# A nanobody and its mutants against a Uma2 family endonuclease

Target, a Uma2 family endonuclease from Cytophagales: MDDVIELTEAEILRGKPMPSRNHSILEGRLSHLILDQYESTFDVLTELDLDLIYGTAIPDICIYPKLTFNWEDDDIIKMTTPPITTIEILSPRQAYEVLASKIRKVYFPSGVQSAWIVMPSVKTVQLFLANDSVQYFRDSIFNDPVTGIELDLKTVFK

Starting nanobody, numbered sequentially along the chain: EVQLLESGGGEVQPGGSLRLSCAASGFTVSTYFMSWYRQAPGKQREWVSTIFLSGGTSYAESVKGRFTISRDNAKNTLYLQMSSLRAEDTAVYYCAAAEVRGLGKRSRAYWGQGTLVTVKP

Predicted starting complex, target first:
Amino acid sequence: MDDVIELTEAEILRGKPMPSRNHSILEGRLSHLILDQYESTFDVLTELDLDLIYGTAIPDICIYPKLTFNWEDDDIIKMTTPPITTIEILSPRQAYEVLASKIRKVYFPSGVQSAWIVMPSVKTVQLFLANDSVQYFRDSIFNDPVTGIELDLKTVFK
Amino acid sequence: EVQLLESGGGEVQPGGSLRLSCAASGFTVSTYFMSWYRQAPGKQREWVSTIFLSGGTSYAESVKGRFTISRDNAKNTLYLQMSSLRAEDTAVYYCAAAEVRGLGKRSRAYWGQGTLVTVKP
């Protein structure tokens, strides 16, 4: 059996591999935890196709101010307004530097205000701020000072 | 008791400018997530702009480059400076404040009563 897993044509066009089990659990759990507490303040969008001034991307989770829309209106296929926050969950087949480079070269120059890299294997969340600040959170209360969002990392990684 | 009072609306010619104000009481504007929304007749309320706790700002694509959100912490007031106004900017503009509460507590949103902006044809 080959030990090499090739990306499908769809994954190449998507720009990232399909999510693993652990990635998928955390995407659902993080979305739930944020919505459960902050739904009146923020909208949480998953797998949103972004077309930003400095590049395209599909972050795992995006945090927006409460959006308003009418389901009868035309859909927005590619979002050109940057989210407040991008959240990327590191998968086994993604390089950390690919995500970190996207934050520095696409997200922050385009107006994203904070970015998270969630690292399941070490139960850590890394917080990037546009002022080049980077903070690490493990086994503690995570806090994003841009949004005021707090998460108990014991609950996130249980 | 949280209260928000908008002012500064009125009639303006296309291409003109207005500054909206939102006087806040019962909280400090720098500790809340402050936003402007607008609602044109017969349409749903739409997000216009937000100023974050950090002081960063974000804008709807339809107003980017023409509107500027700001706050004055000494006056406890949120502003929206509008320029290059167009007929489609005609709407009631609402100030919104969202209390971002600590872990285990739901956040709350508060709304003002709105101020009318009319851009003449």
């Amino acid at each position: 059996m080959d030990d090499v897993i090739e990306l499908t044509e769809a994954e190449i066009l998507r720009g990232k591999p399909m999510p693993s089990r652990n990635h998928s659990i955390l995407e659902g759990r993080l979305s739930h935890l944020i919505l459960d507490q902050y739904e009146s303040t923020f909208d949480v969008l998953t797998e949103l196709d972004l077309d930003l001034i400095y590049g395209t991307a599909i972050p795992d989770i995006c945090i927006y101010p409460k959006l308003t829309f009418n389901w009868e209106d035309d859909d927005i296929i590619k979002m050109t307004t940057p989210p407040i926050t991008t959240i990327e969950i590191l998968s086994p087949r993604q390089a950390y530097e690919v995500l970190a480079s996207k934050i520095r070269k696409v997200y922050f120059p385009s107006g994203v205000q904070s970015a998270w890299i969630v690292m399941p294997s070490v139960k850590t969340v890394q917080l990037f701020l546009a002022n080049d600040s980077v903070q690490y959170f493990r086994d503690s209360i995570f806090n994003d000072p841009v949004t005021g969002i707090e998460l108990d990392l014991k609950t996130v990684f249980k | 008791e949280v209260q928000l009072l908008e002012s500064g609306g009125g009639e303006v010619q296309p291409g003109g400018s207005l500054r909206l104000s939102c006087a806040a009481s019962g909280f400090t504007v720098s500790t809340y997530f402050m936003s402007w929304y607008r609602q044109a007749p017969g349409k749903q309320r739409e997000w216009v702009s937000t100023i974050f706790l950090s002081g960063g700002t974000s804008y709807a694509e339809s107003v980017k480059g023409r509107f500027t959100i700001s706050r004055d912490n000494a006056k406890n007031t949120l502003y929206l400076q509008m320029s290059s106004l167009r007929a489609e900017d005609t709407a009631v503009y609402y100030c919104a404040a969202a209390e971002v509460r600590g872990l285990g507590k739901r956040s709350r949103a508060y709304w003002g009563q709105g101020t009318l902006v009319t851009v003449k044809p």

All structures and binding effects came from modelling and scoring the complexes, not from measurement.

## Val100Pro and Arg108Asp

In the nanobody's CDR3, Val100 rested against target Tyr38 and Gly148, while Arg108 grazed target Ser40. The mutant was predicted to bind more weakly than the start, which remained the working design. No reliable complex emerged, so neither proline's rigidity nor the charge reversal could be singled out.

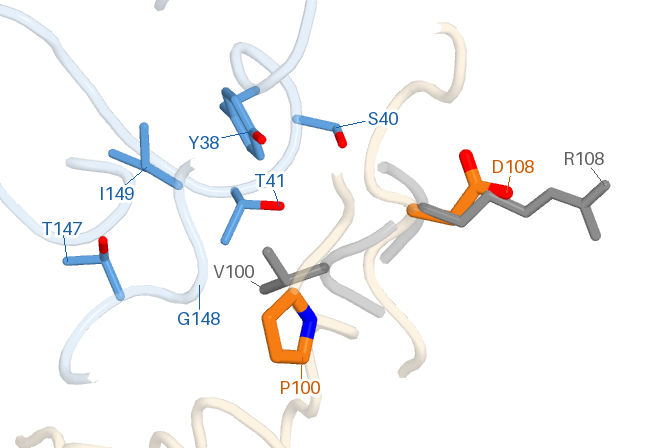
Val100Pro and Arg108Asp near target Tyr38, Ser40 and Gly148, with old side chains gray, new ones orange and target residues blue. In every panel, a dashed line is a polar contact in that particular model; some don't hold up in repeat predictions, and the text doesn't count them.

## Ser58Phe

Ser58 in CDR2 lightly touched target Thr81 and Pro82. Phenylalanine was inferior by the score. The binding geometry became uncertain, possibly because the ring needed more room than the site offered.

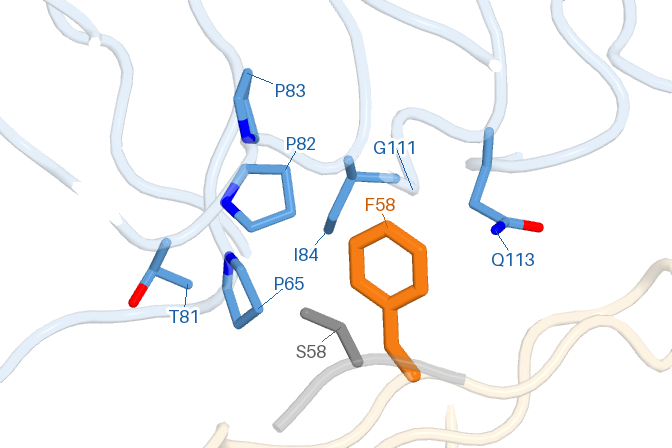
Ser58Phe beside target Pro65, Thr81 and Pro82.

## Ser107Asp

CDR3's Ser107 hydrogen-bonded to target Gln37, Ser40 and Thr41, in a helical stretch. Aspartate was predicted to strengthen binding and entered the working design. It kept the backbone pairing with target Gln37, lay against Tyr38 and Ser40, and bonded to both backbone and side chains of Ser40 and Thr41. Its carboxylate probably suited this cluster of amide and hydroxyl donors.

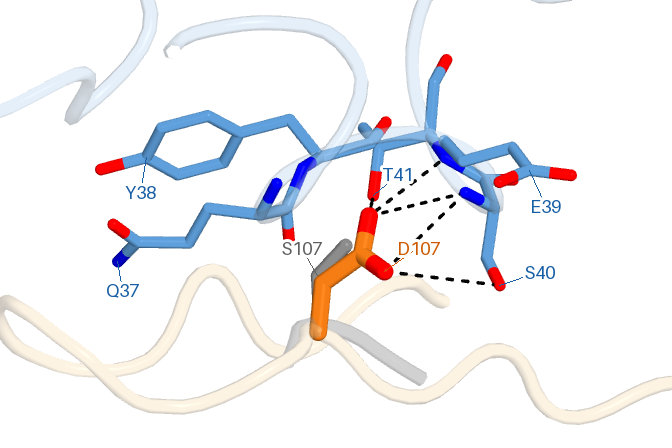
Ser107Asp with target residues Gln37 through Thr41.

## Arg106Lys and Ala109Leu

In CDR3, Arg106 formed a salt bridge with target Asp36, and Ala109 scarcely reached target Ser40. The pair was superior by the score and was carried forward. Lys106 kept the bridge and added a hydrogen bond to Asp36's backbone, while Leu109 settled against Ser40. Either could have helped, as could shifts elsewhere, including contact between binder Leu103 and target Ile141.

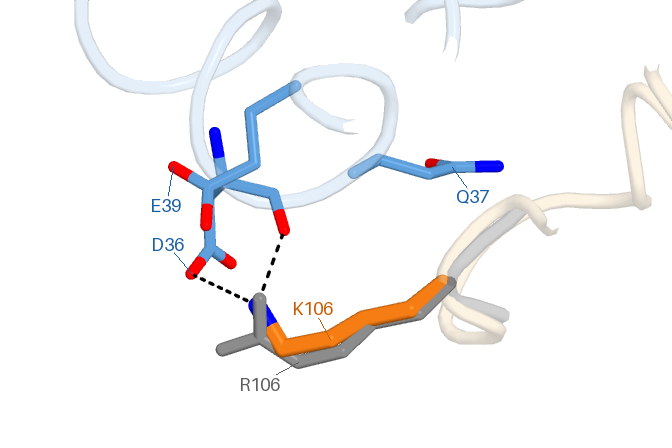
Arg106Lys near target Asp36, Gln37 and Glu39.

## Arg101Pro and Asp107Val

The backbone of CDR3's Arg101 bonded to target Gln37, and Asp107 engaged target Gln37, Tyr38, Ser40 and Thr41. Predicted binding weakened sharply, and the pair was dropped. Without a dependable model, the cause stayed open: proline may have distorted the loop, and valine's side chain could form no hydrogen bonds.

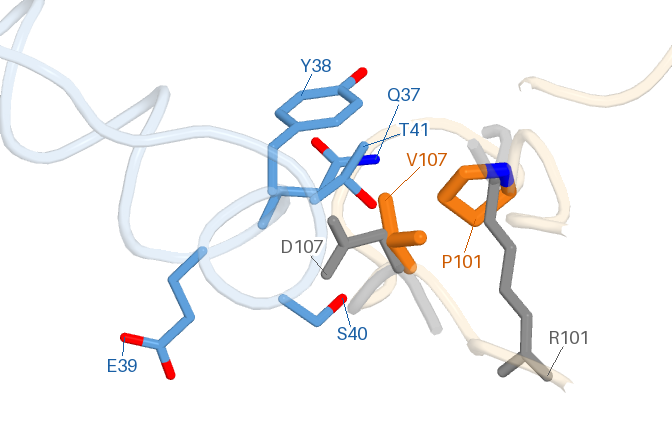
Arg101Pro and Asp107Val with target residues Gln37 through Thr41.

## Thr57Asp and Lys105Thr

CDR2's Thr57 brushed target Gln113, and CDR3's Lys105 bonded through its backbone to target Gln37. By the score, the mutant was inferior to the working design. Both contacts survived, and binder Gly104 gained a bond to Gln37, so the contacts did not explain the decline.

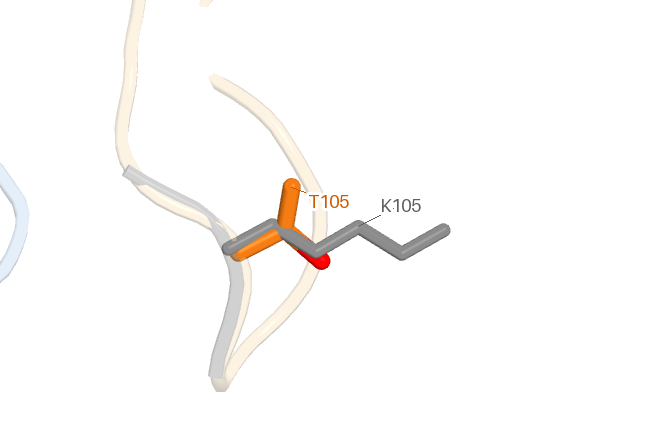
Lys105Thr, with no target residue close enough to be drawn.

## Ser54Ala and Lys105Arg

Ser54 in CDR2 lay against target Val146, while binder Lys105 made its backbone bond to target Gln37. These mutations were predicted to weaken binding greatly. The nanobody could not be placed reliably, leaving the large effect of two modest substitutions unexplained.

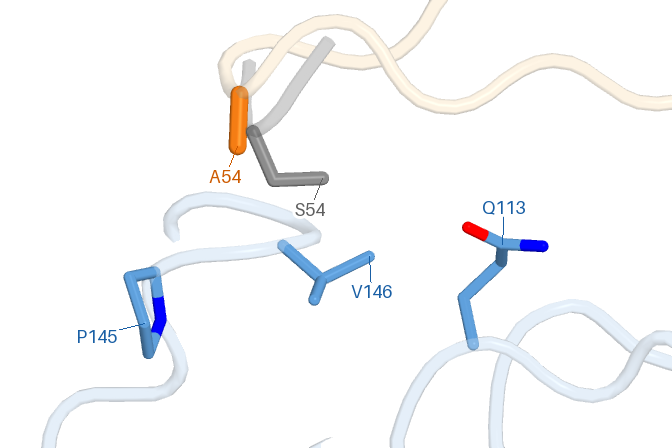
Ser54Ala near target Gln113, Pro145 and Val146.

## Ala98Gln and Leu109Asn

At either end of CDR3, Ala98 contacted target Thr41 and Leu109 contacted target Ser40. The mutant was far inferior by the score. Gln98 still met Thr41 and Asn109 hydrogen-bonded to Ser40, but the binder lost Lys106's salt bridge, Asp107's backbone pairing and Phe33's contact with Thr41. The polar replacements may have shifted the loop's base.

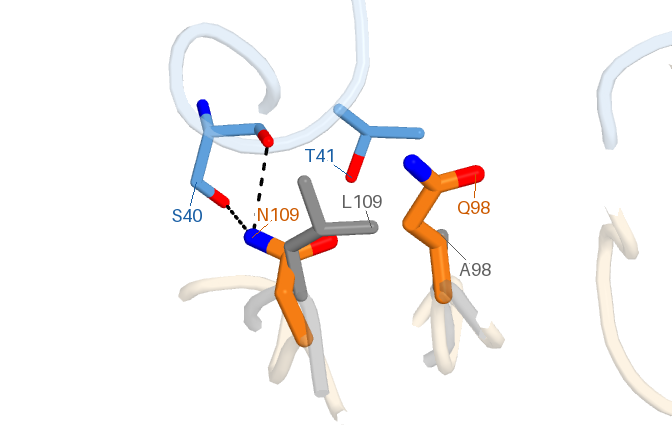
Ala98Gln and Leu109Asn beside target Ser40 and Thr41.

## Phe33Val

Phe33 in CDR1 touched target Thr41, Phe42 and Ile84. Valine strengthened predicted binding and was retained. It reached only Thr41, but binder Val100 now touched that residue too, and binder Thr57 gained a backbone bond to target Gln113. Removing the ring perhaps let the neighbouring loops sit closer.

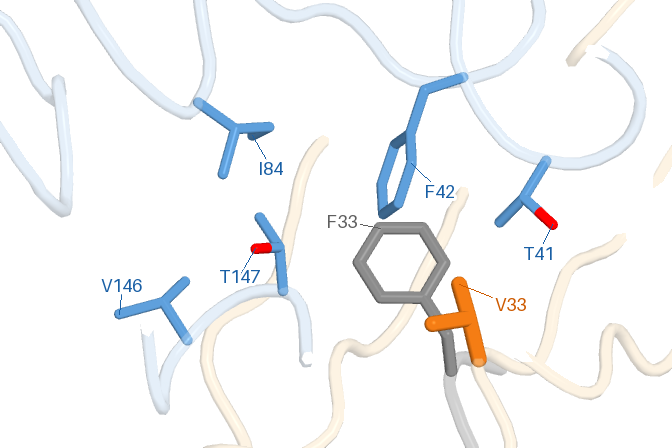
Phe33Val near target Thr41, Phe42 and Ile84.

## Gly56Tyr and Tyr59Thr

In CDR2, Gly56 and Tyr59 made glancing contacts with target Gln113 and Thr81, respectively. A large loss of binding strength was predicted. Tyr56 leaned on Gln113, Thr59 had no steady partner, and framework Tyr37 and Arg45 lost their hydrogen bonds to target Lys66 and Thr68. Changes in CDR2 may have tilted the whole nanobody.

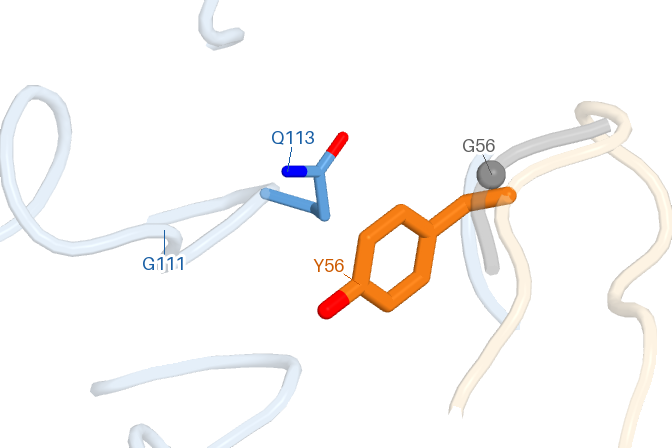
Gly56Tyr beside target Gly111 and Gln113.

## Tyr59Asn and Gly102Pro

Binder Tyr59 skimmed target Thr81, and CDR3's Gly102 made a backbone bond to target Gln37. Predicted binding was essentially unchanged, so the working design stood. Both contacts persisted, although binder Val100 lost contact with target Thr41 and Asp107 lost a bond to target Ser40. The loop apparently accommodated proline here.

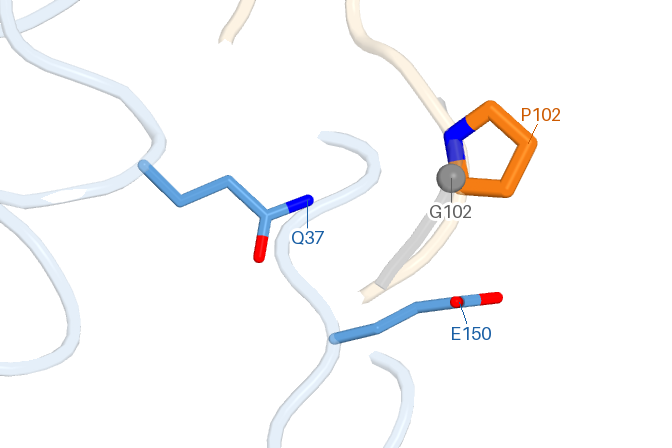
Gly102Pro near target Gln37 and Glu150.

## Thr50Phe

CDR2's Thr50 sat against target Pro65. The mutation was predicted to weaken binding. Phe50 kept that contact, but despite gains elsewhere, framework Tyr37 lost its bond to target Lys66 and Gln44 its packing against target Asn70. The ring plausibly displaced the adjoining framework.

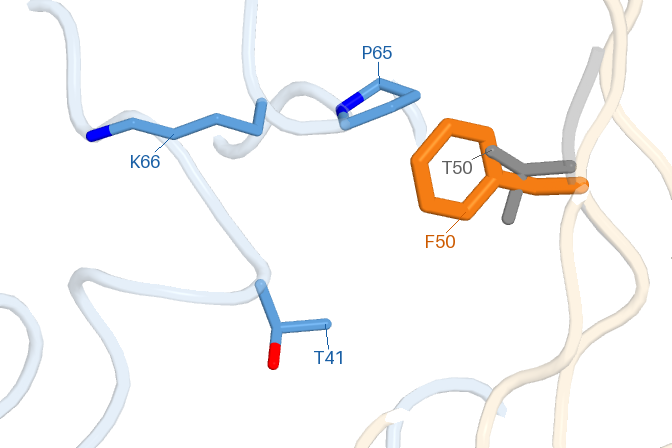
Thr50Phe near target Thr41, Pro65 and Lys66.

## Phe52Leu and Ser54Leu

In CDR2, Phe52 contacted target Phe42, Pro65, Ile84 and Val146, the last shared with Ser54. Superior by the score, this mutant became the working design. Leu52 retained target Ile84 and Val146, while Leu54 covered target Pro145 and Val146. Binder Leu53 also closed onto Val146, and Ser58 bonded to target Gln113. Three consecutive leucines probably fitted this nonpolar patch well, though neither mutation was tested alone.

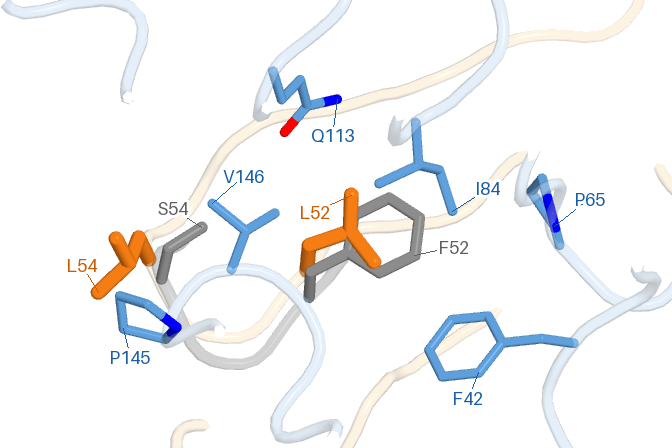
Phe52Leu and Ser54Leu near target Ile84, Pro145 and Val146.

## Leu53Val and Ser58Asp

CDR2's Leu53 paired backbones with target Val146 and rested on it and Thr147; Ser58 bonded to target Gln113. Modelled binding was much weaker. Val53 hardly reached Val146, binder Leu52 lost it too, and Asp58 traded the hydrogen bond for contact with target Pro65. Poorer nonpolar coverage, a charge beside proline, or both could have been responsible.

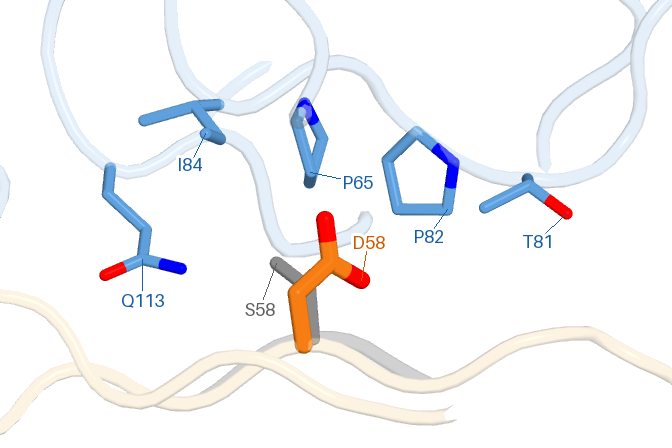
Ser58Asp near target Pro65, Ile84 and Gln113.

## Asp107Tyr

Binder Asp107 hydrogen-bonded to target Gln37, Ser40 and Thr41. Tyrosine proved markedly inferior by the score. It lay against target Gln37 and Tyr38 but bonded only through its own backbone, and framework contacts rearranged around target Lys66 through Asn70. The ring was probably too bulky for this polar niche.

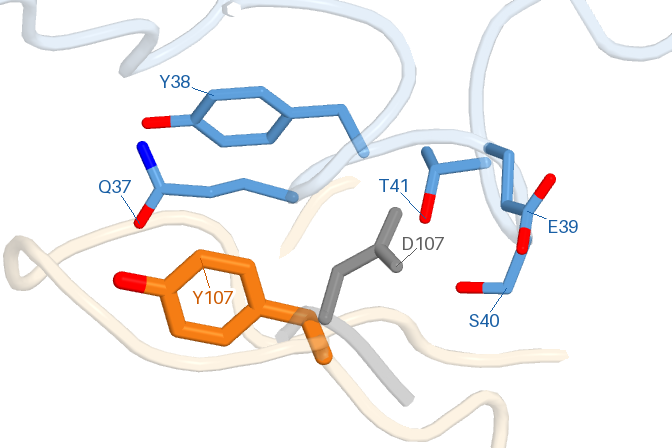
Asp107Tyr with target residues Gln37 through Thr41.

## Lys105His

CDR3's Lys105 engaged target Gln37 through its backbone alone. Histidine left the score about level and was not adopted. The bond remained, as expected for a main-chain contact. Elsewhere, binder Glu61 gained a bond to target Thr81, while Gln44 let go of target Asn70.

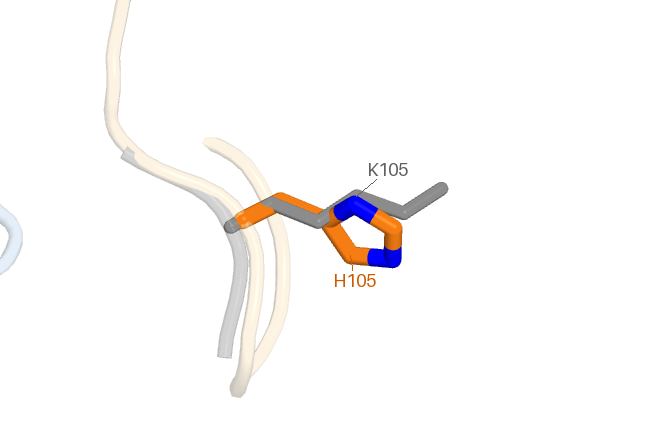
Lys105His, with no target residue near enough to appear.

## Gly56Thr and Leu103Lys

CDR2's Gly56 grazed target Gln113, and CDR3's Leu103 nestled against target Ile141, Glu150, Leu151 and Asp152. The pair was predicted to weaken binding severely. Thr56 gained a hydrogen bond to Gln113, but Lys103 kept only a backbone bond to Glu150 and formed no salt bridge. Losing leucine's packing was a plausible cause, although replacing Gly56 may also have hurt.

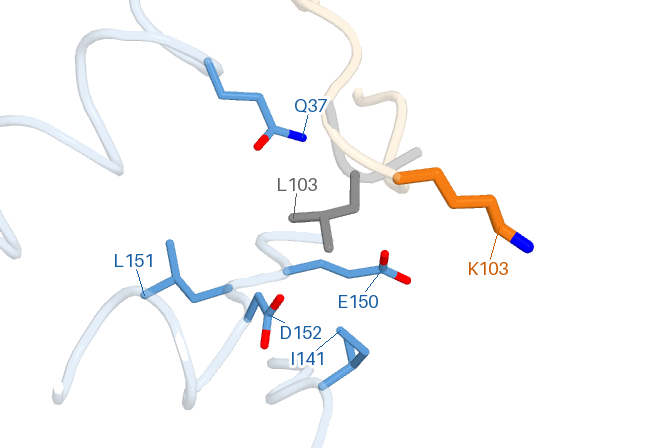
Leu103Lys near target Ile141, Glu150, Leu151 and Asp152.

## Gly102Gln and Asp107Val

In CDR3, Gly102 and Asp107 both bonded to target Gln37, with Asp107 also holding target Ser40 and Thr41. The score showed no clear difference, and the working design was kept. Gln102 preserved its backbone bond. Val107 lost aspartate's side-chain bonds but contacted target Gln37 and Tyr38, much as tyrosine had. Valine's smaller size may explain the milder result, unless Gln102 compensated. This also suggested that Arg101Pro drove the earlier decline involving Asp107Val.

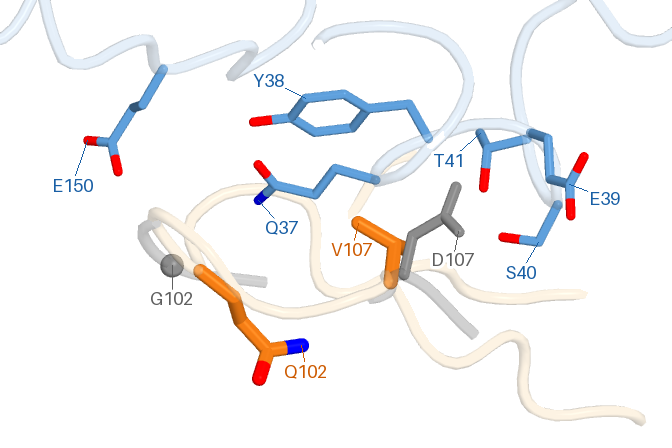
Gly102Gln and Asp107Val near target Gln37, Tyr38, Ser40 and Glu150.

## The resulting design

The best design carried Phe33Val, Phe52Leu, Ser54Leu, Arg106Lys, Ser107Asp and Ala109Leu. It was far superior to the start by the score, with a confidently predicted interface.

Final sequence: EVQLLESGGGEVQPGGSLRLSCAASGFTVSTYVMSWYRQAPGKQREWVSTILLLGGTSYAESVKGRFTISRDNAKNTLYLQMSSLRAEDTAVYYCAAAEVRGLGKKDRLYWGQGTLVTVKP

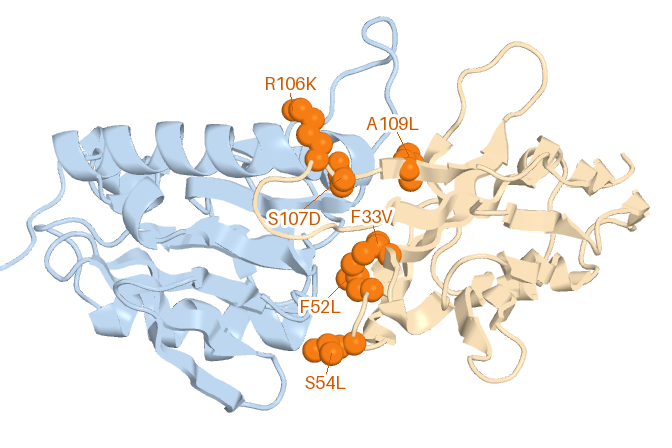
The final complex, with the target pale blue, the binder pale orange and side chains differing from the start as orange spheres.

## What this target wants from a binder

In CDR3, the predictions favored backbone hydrogen bonds to target Gln37, a positive side chain at 106 facing target Asp36, and a compact acceptor, aspartate, at 107 beside target Ser40 and Thr41. Val100 and Leu103 supplied nonpolar packing, while positions 102 and 105 tolerated some substitutions.

Elsewhere they favored moderate aliphatic side chains: valine at 33 and leucines at 52 through 54 around target Val146. Small polar Thr50 and Ser58 met target Pro65 and Gln113, and framework Tyr37, Gln44 and Arg45 held the target's Lys66–Asn70 loop.

The predictions argued against aromatic rings at binder positions 33, 50, 58 and 107. Less certainly, because these mutations came in pairs, they disfavored proline at 100 or 101, polar residues at 98 and 109, lysine at 103, shortening Leu53 and replacing Gly56.